Reading a nanobody interface on a peptidyl-prolyl isomerase

The binder covers a patch of aromatic and aliphatic side chains, two neighbouring loops and a few outlying charges on a peptidyl-prolyl cis-trans isomerase from Candidatus Kaiserbacteria. All structures and binding outcomes here come from computation, not experiment.

The target sequence is: MATYERDALKAEGFHIRDVRYGKGKEAMSRSEVAMHYTLETISGTMIRDTRAAGDEPYAFTIGAGNTIPGMSIGMLGMREGGVRTLVIPPQYAYGDKVTTGIPKGEAMVFTVSLISVK

The starting nanobody is: QVQLQESGGGLVQPGGSLRLSCAASGSTVSDYVMGWYRQDPGKGRELVALILLRGSTYYAGSVKGRFTISRDNAKNTVYLEMSSLKPEDTAVYYCNARNYTSPFSADNFWGQGTQVTVSS

Co-folded model of the target and the binder:
């Protein structure tokens, strides 16, 4: 994702930060990907940690529409082996609905480890 | 439960324009993340455009600058204005309404699709 596009998303409260750049295949629309992730509140309360839970990497197709828009958009341009933090504001997720562990109207903080890109 | 009906597809020459409409009934379009997706034969559906709950829009890179999604709440209708059409835009276009229940789960409502064919 180009720097200019990230600046526009940032203006809406959607922050994308690469923690580690991957060296493998790039995730694009229709890419089949597998990832580990954490989900936290803004204050740092851990809600989900797929590695700690012993889960297999979560697999999905980018842009197929099963994931919230913030996830699909935020993962574009990641490379296999990369780690990225996504601060996803409510309009890129559920709006103002209360979800398990995330207060109404609050952003979700994902940290994604991209394990594979098909 | 929202029901969606697409219209406005057809055959156009490269460089042409079309407007797709997605008329909704049973629920209000502004309660959903509304989107247009397209599907080539033998491939999965591809996101084309979204209009989010607060009206912000997002476009796939392949259509950005050429397509515009909009919402008319009075008519309970979502539009896709397509311009500078290319042969690679040929697909069945689907309107979608989504009500997310978790980051990886949504109630999905799809229209039946409308064919867009761009051919010289």
């Amino acid at each position: 994702m180009a720097t200019y596009e990230r600046d526009a998303l940032k203006a809406e409260g959607f922050h994308i930060r690469d923690v580690r750049y991957g060296k493998g295949k790039e995730a694009m629309s229709r890419s089949e990907v597998a990832m580990h992730y954490t989900l936290e509140t803004i204050s740092g309360t851990m809600i989900r940690d797929t590695r700690a839970a012993g889960d297999e990497p979560y697999a999905f197709t980018i842009g197929a529409g099963n994931t919230i828009p913030g996830m699909s958009i935020g993962m574009l341009g990641m490379r296999e082996g990369g780690v990225r933090t996504l601060v996803i504001p409510p309009q890129y997720a559920y709006g103002d609905k209360v979800t398990t562990g995330i207060p109404k109207g609050e952003a979700m903080v994902f940290t994604v480890s991209l394990i594979s890109v098909k | 439960q929202v029901q969606l009906q697409e219209s406005g597809g057809g055959l156009v020459q490269p460089g042409g324009s079309l407007r797709l409409s997605c008329a909704a009934s049973g629920s209000t379009v502004s309660d959903y993340v509304m989107g247009w997706y397209r599907q080539d034969p033998g491939k999965g559906r591809e996101l084309v455009a979204l209009i989010l709950l607060r009206g912000s829009t997002y476009y796939a890179g392949s259509v950005k600058g050429r397509f515009t999604i909009s919402r008319d709440n009075a008519k309970n209708t979502v539009y896709l204005e397509m311009s500078s059409l290319k042969p690679e835009d040929t697909a069945v276009y689907y309107c979608n309404a989504r009500n997310y229940t978790s980051p990886f789960s949504a109630d999905n409502f799809w229209g039946q699709g409308t064919q867009v064919t761009v051919s010289s």

Numbering runs sequentially along each chain, without an antibody scheme. At the start, the binder's CDR3 sets F104 against target M35, Y37, Y58, T67, M71 and F110, and hydrogen-bonds to the backbone of the target's A64–I68 loop. CDR2 meets the loop holding target Q91 and D96, while framework E46 forms a salt bridge with target R30. Each trial mutates the working design, the best binder so far.

Trial 1. Y100F changes a CDR3 tyrosine that rests against target T67, I68, P69 and Y94 and hydrogen-bonds to the T67 backbone. There is reason to expect binding that is neither stronger nor weaker, so the working design stands. Phenylalanine keeps the packing but loses the hydrogen bond, while binder N108 gains one to the target G65 backbone. The ring seems to matter more than its hydroxyl.

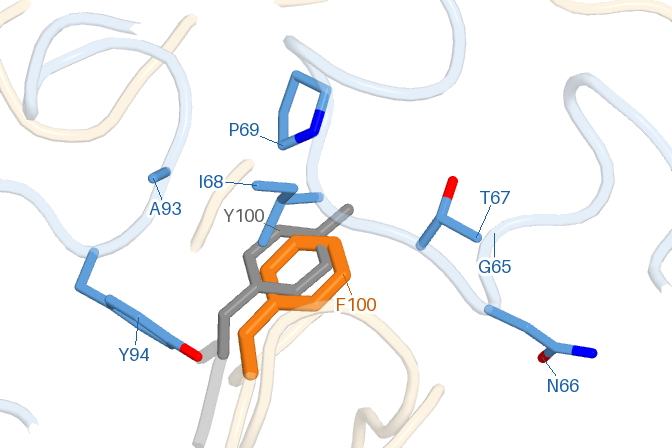
Y100F beside target T67, I68, P69 and Y94, with the old side chain gray, the new one orange and target residues blue. These views use one predicted model apiece and draw its polar contacts as dashes; the text goes by what most predictions agree on, which may be fewer bonds.

Trial 2. V33I/L53F changes a CDR1 valine that grazes target P69 and a CDR2 leucine that skims target Q91, Y94 and G95. The calculations place the pair above the working design, and both mutations are carried forward. I33 now packs against P69 and F53 against Y94 and G95, although binder F104 loses target F110. The new side chains probably fill loose spaces, but their separate contributions are unknown.

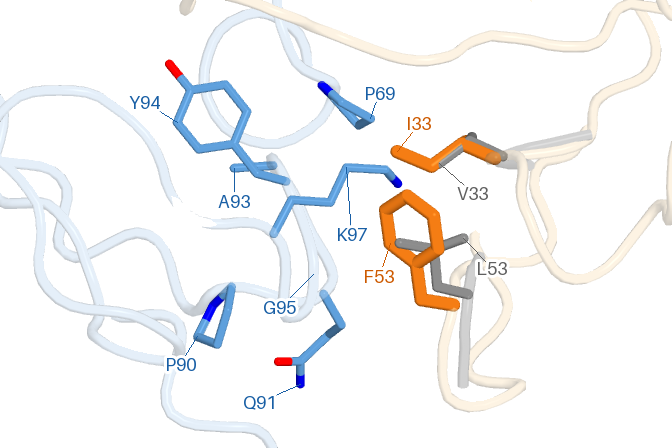
V33I/L53F with target P69, Q91, Y94 and G95.

Trial 3. F53P replaces the ring lying on target Y94 and G95. The binder bearing it is predicted to engage the target far less tightly, and is dropped. No reliable bound arrangement emerges. Proline removes the aromatic surface and restricts the backbone, either of which could unsettle CDR2.

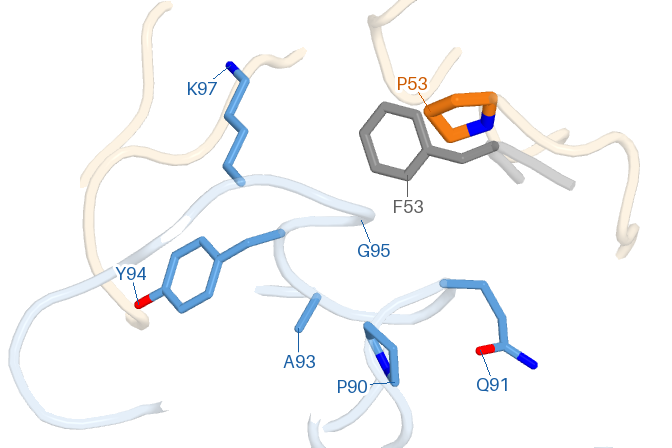
F53P near target Q91, Y94 and G95.

Trial 4. T101I/S102I alters two small polar CDR3 residues: both brush target Y94, and S102 also brushes I68. We can expect much weaker binding, so neither is kept. The model cannot place this binder with confidence. Two bulky, branched side chains may crowd the loop, but this trial cannot apportion the blame.

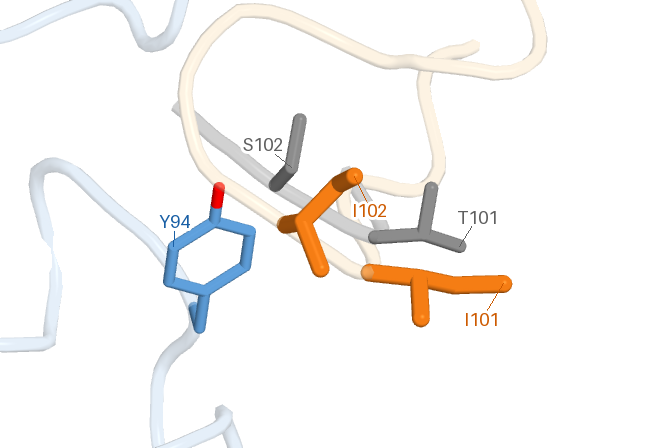
T101I/S102I beside target Y94.

Trial 5. Y100F returns on the design carrying I33 and F53, where the tyrosine has its original packing and hydrogen-bonds to the backbone of target G65 and T67. The prediction puts it level with the working design, which keeps tyrosine. The packing survives and the hydrogen bonds go, again suggesting that they add little net benefit.

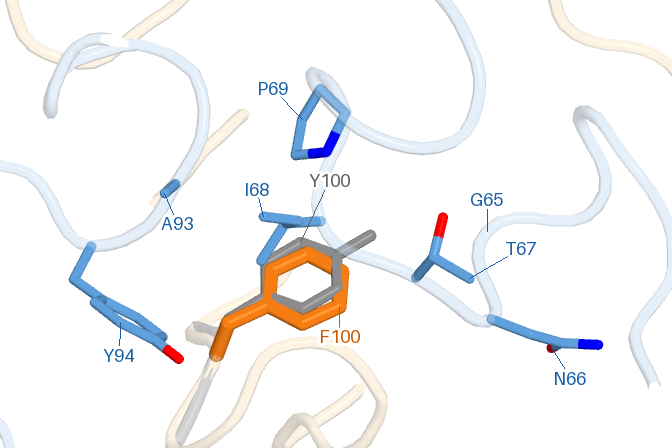
Y100F with target G65, T67, I68, P69 and Y94.

Trial 6. Y100E puts a carboxylate in place of that same ring on target T67, I68, P69 and Y94. This binder is predicted to hold the target less tightly and is set aside. Glutamate retains only I68 and Y94, and binder P103 stops packing on I68. New hydrogen bonds from binder R98 and N108 to the target backbone apparently cannot compensate for swapping a ring for a charge on a largely nonpolar surface.

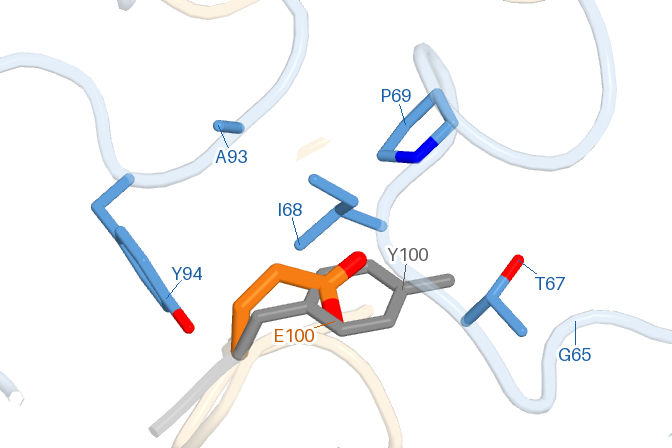
Y100E among target T67, I68, P69 and Y94.

Trial 7. S56H changes a CDR2 serine that hydrogen-bonds to target E12. Binding is expected to be about the same, and serine stays. Histidine gives up E12 and leans on target Q91, plausibly trading one modest contact for another.

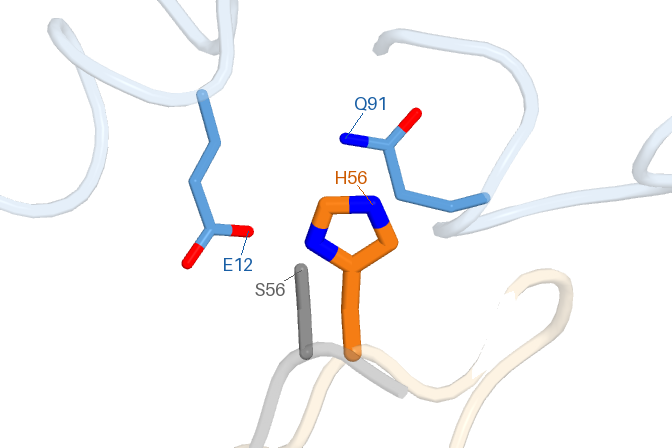
S56H with target E12 and Q91.

Trial 8. F53V shortens the side chain covering target Y94 and G95. It is computed to fall below the working design and is rejected. Valine makes no lasting target contact, though binder F104 regains target F110. Together with the proline result, this suggests that position 53 needs enough reach to meet the target loop.

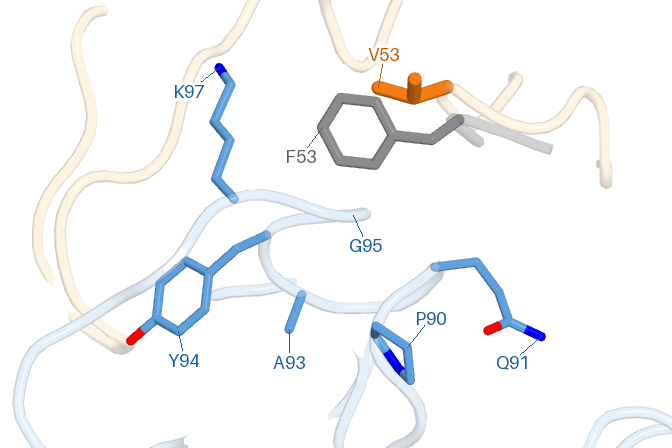
F53V near target Q91, Y94 and G95.

Trial 9. F53R/F104I replaces two rings, one on target Y94 and G95, the other among target M35, Y37, Y58, T67 and M71. The resulting binder is predicted to engage far less tightly and is discarded. It has no dependable docked structure. Arginine brings charge to a packing site, and isoleucine may underfill the hydrophobic patch; either or both could be responsible.

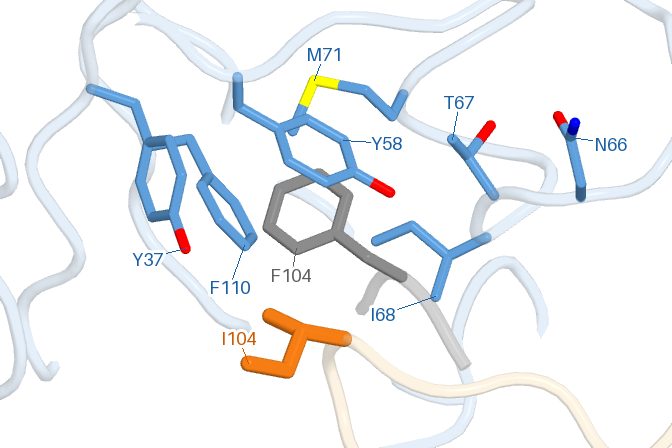
F104I with target Y37, Y58, T67, M71 and F110.

Trial 10. R54L/Y100F changes the CDR2 arginine paired with target D96, along with the tyrosine on target T67, I68, P69 and Y94. There is reason to expect much weaker binding, and the working design stands. The modelled placement is uncertain. Since Y100F alone is neutral on this design, suspicion falls on R54L, as leucine cannot form the salt bridge.

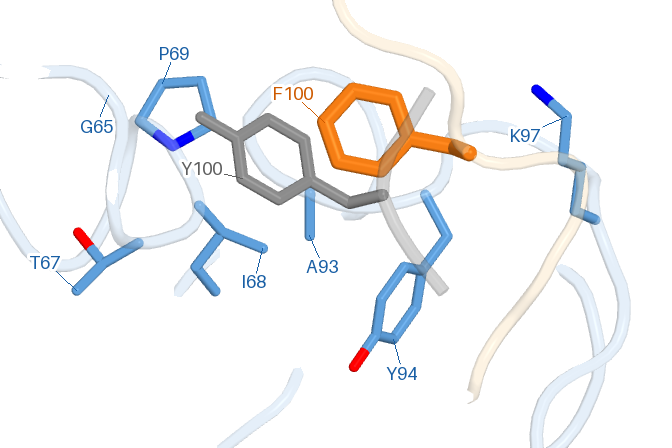
Y100F near target T67, I68, P69 and Y94, with the variant laid onto the earlier design's pose.

Trial 11. A106G removes the methyl group of a CDR3 residue with no stable target contact. The calculations place it far above the working design, and it is adopted. Glycine makes no steady contact either, but binder F104 gains target F60 and binder E46 hydrogen-bonds to target S29. Meanwhile, binder R98 and P103 lose packing on target G65 and I68 respectively, and binder Y100 loses its G65 hydrogen bond. Glycine's backbone freedom may let CDR3 settle better, though the contacts alone do not explain so large a gain.

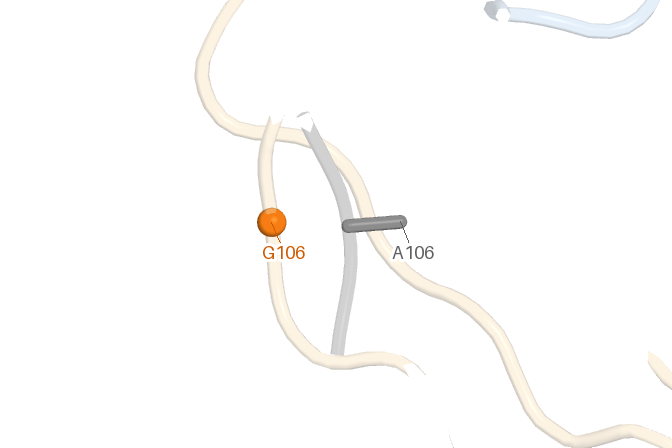
A106G, with no target residue close enough to be drawn.

Trial 12. Y58Q changes the binder's CDR2 tyrosine that lies against target I73. This variant is predicted to bind less tightly and is not kept. Glutamine still touches I73 and adds packing and a hydrogen bond with target Y92, while binder R98 and Y100 recover their G65 contacts. However, binder K43, G44 and E46 lose contacts with target S29 or R30. The ring may help hold an orientation that suits the framework.

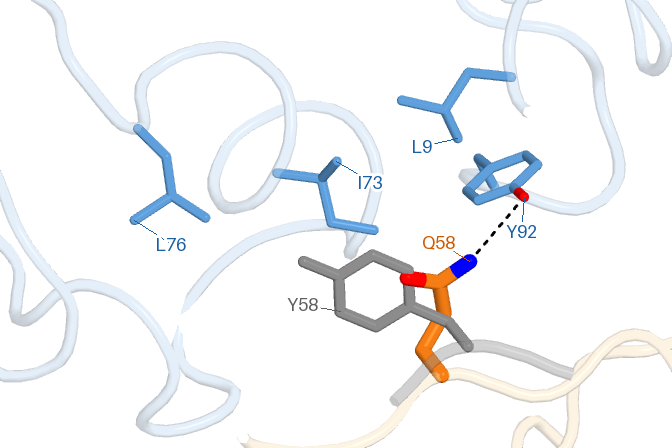
Binder Y58Q with target L9, I73, L76 and Y92.

Trial 13. Y100F is now made alongside G106, where the tyrosine packs on target T67, I68, P69 and Y94 and hydrogen-bonds only to the T67 backbone. Stronger binding is expected, and the mutation joins the working design. The ring keeps its partners, and binder F104 gains contact with target M71. Perhaps the glycine-containing loop seats better without the hydroxyl. A mutation's effect can depend on its background.

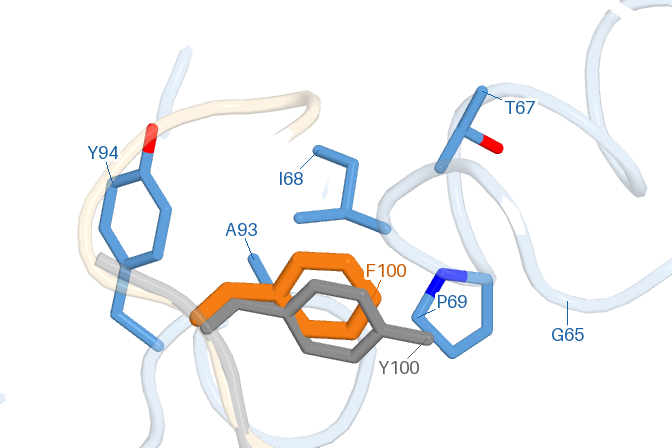
Y100F against target T67, I68, P69 and Y94.

Trial 14. R54H replaces the arginine that forms a salt bridge with target D96. The prediction puts it far below the working design, so arginine stays. Histidine touches target Q91 instead, and binder E46 loses its hydrogen bond to target S29. Shorter and mostly uncharged, histidine, like leucine, probably cannot stand in for the ion pair.

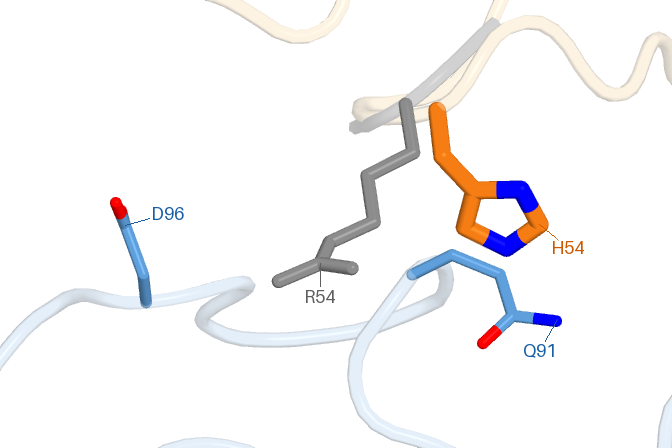
R54H with target Q91 and D96.

Trial 15. S102I, this time alone, enlarges the serine that lightly touches target I68 and Y94. The binder bearing it is predicted to engage far less tightly and is dropped. Isoleucine only grazes target Y94 and T99. These contacts do not explain the loss, but a branched residue might distort the loop just before binder P103 and F104. That could also account for trial 4, although T101I is untested alone.

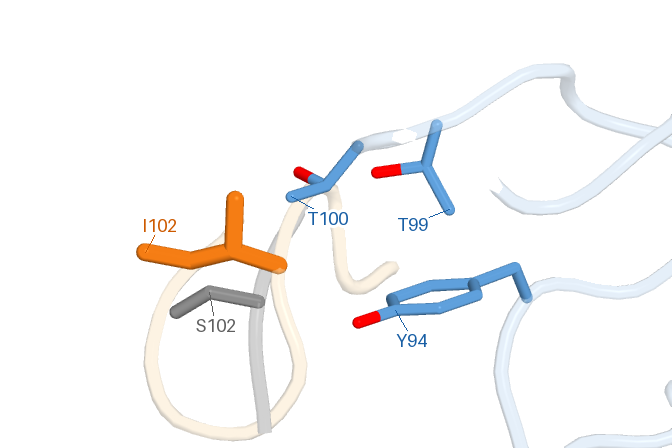
S102I near target Y94 and T99.

Trial 16. S56A removes the hydroxyl from a serine now only just touching target E12 and Q91. We can expect weaker binding, and serine is retained. Alanine still brushes E12, while binder E46 loses its hydrogen bond to target S29. Because histidine was tolerated earlier, a polar side chain may be preferred, but such faint contacts leave the cause unclear.

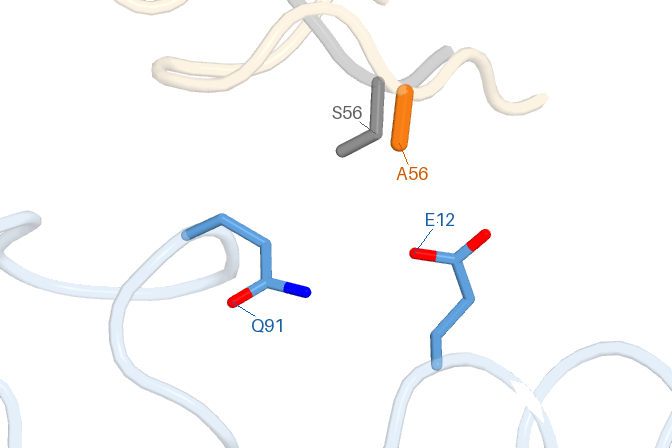
S56A beside target E12 and Q91.

The best design overall comes from trial 13 and carries V33I/L53F/Y100F/A106G. It is predicted to bind far better than the starting nanobody, with a confidently modelled interface.

Its sequence is: QVQLQESGGGLVQPGGSLRLSCAASGSTVSDYIMGWYRQDPGKGRELVALILFRGSTYYAGSVKGRFTISRDNAKNTVYLEMSSLKPEDTAVYYCNARNFTSPFSGDNFWGQGTQVTVSS

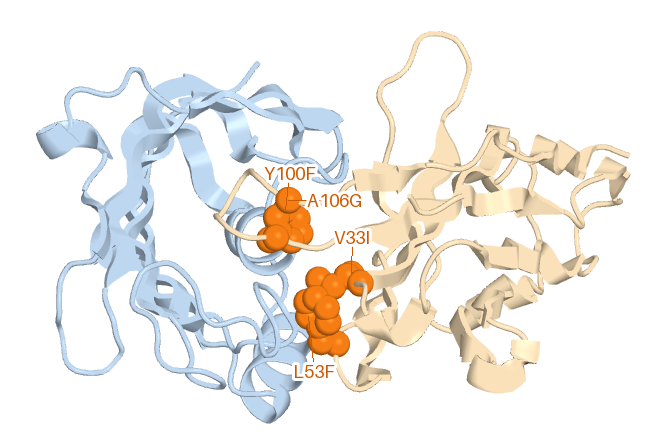
The final complex, with the target pale blue, the binder pale orange and side chains that differ from the start as orange spheres.

For this target, the predictions favor aromatic packing supported by a salt bridge. Binder F104 occupies the patch formed by target M35, Y37, Y58, F60, T67 and M71, though it was never mutated alone. Position 100 favors a ring over target T67, I68, P69 and Y94, with phenylalanine preferred once glycine occupies 106. Binder F53 covers target Y94 and G95, I33 and Y58 meet target P69 and I73 respectively, and R54 supplies a long, positive side chain for target D96. Binder E46 pairs with target R30, and serine suits positions 56 and 102. The predictions argue against valine or proline at 53, losing arginine at 54, alanine at 56, glutamine at 58, glutamate at 100 and isoleucine at 102.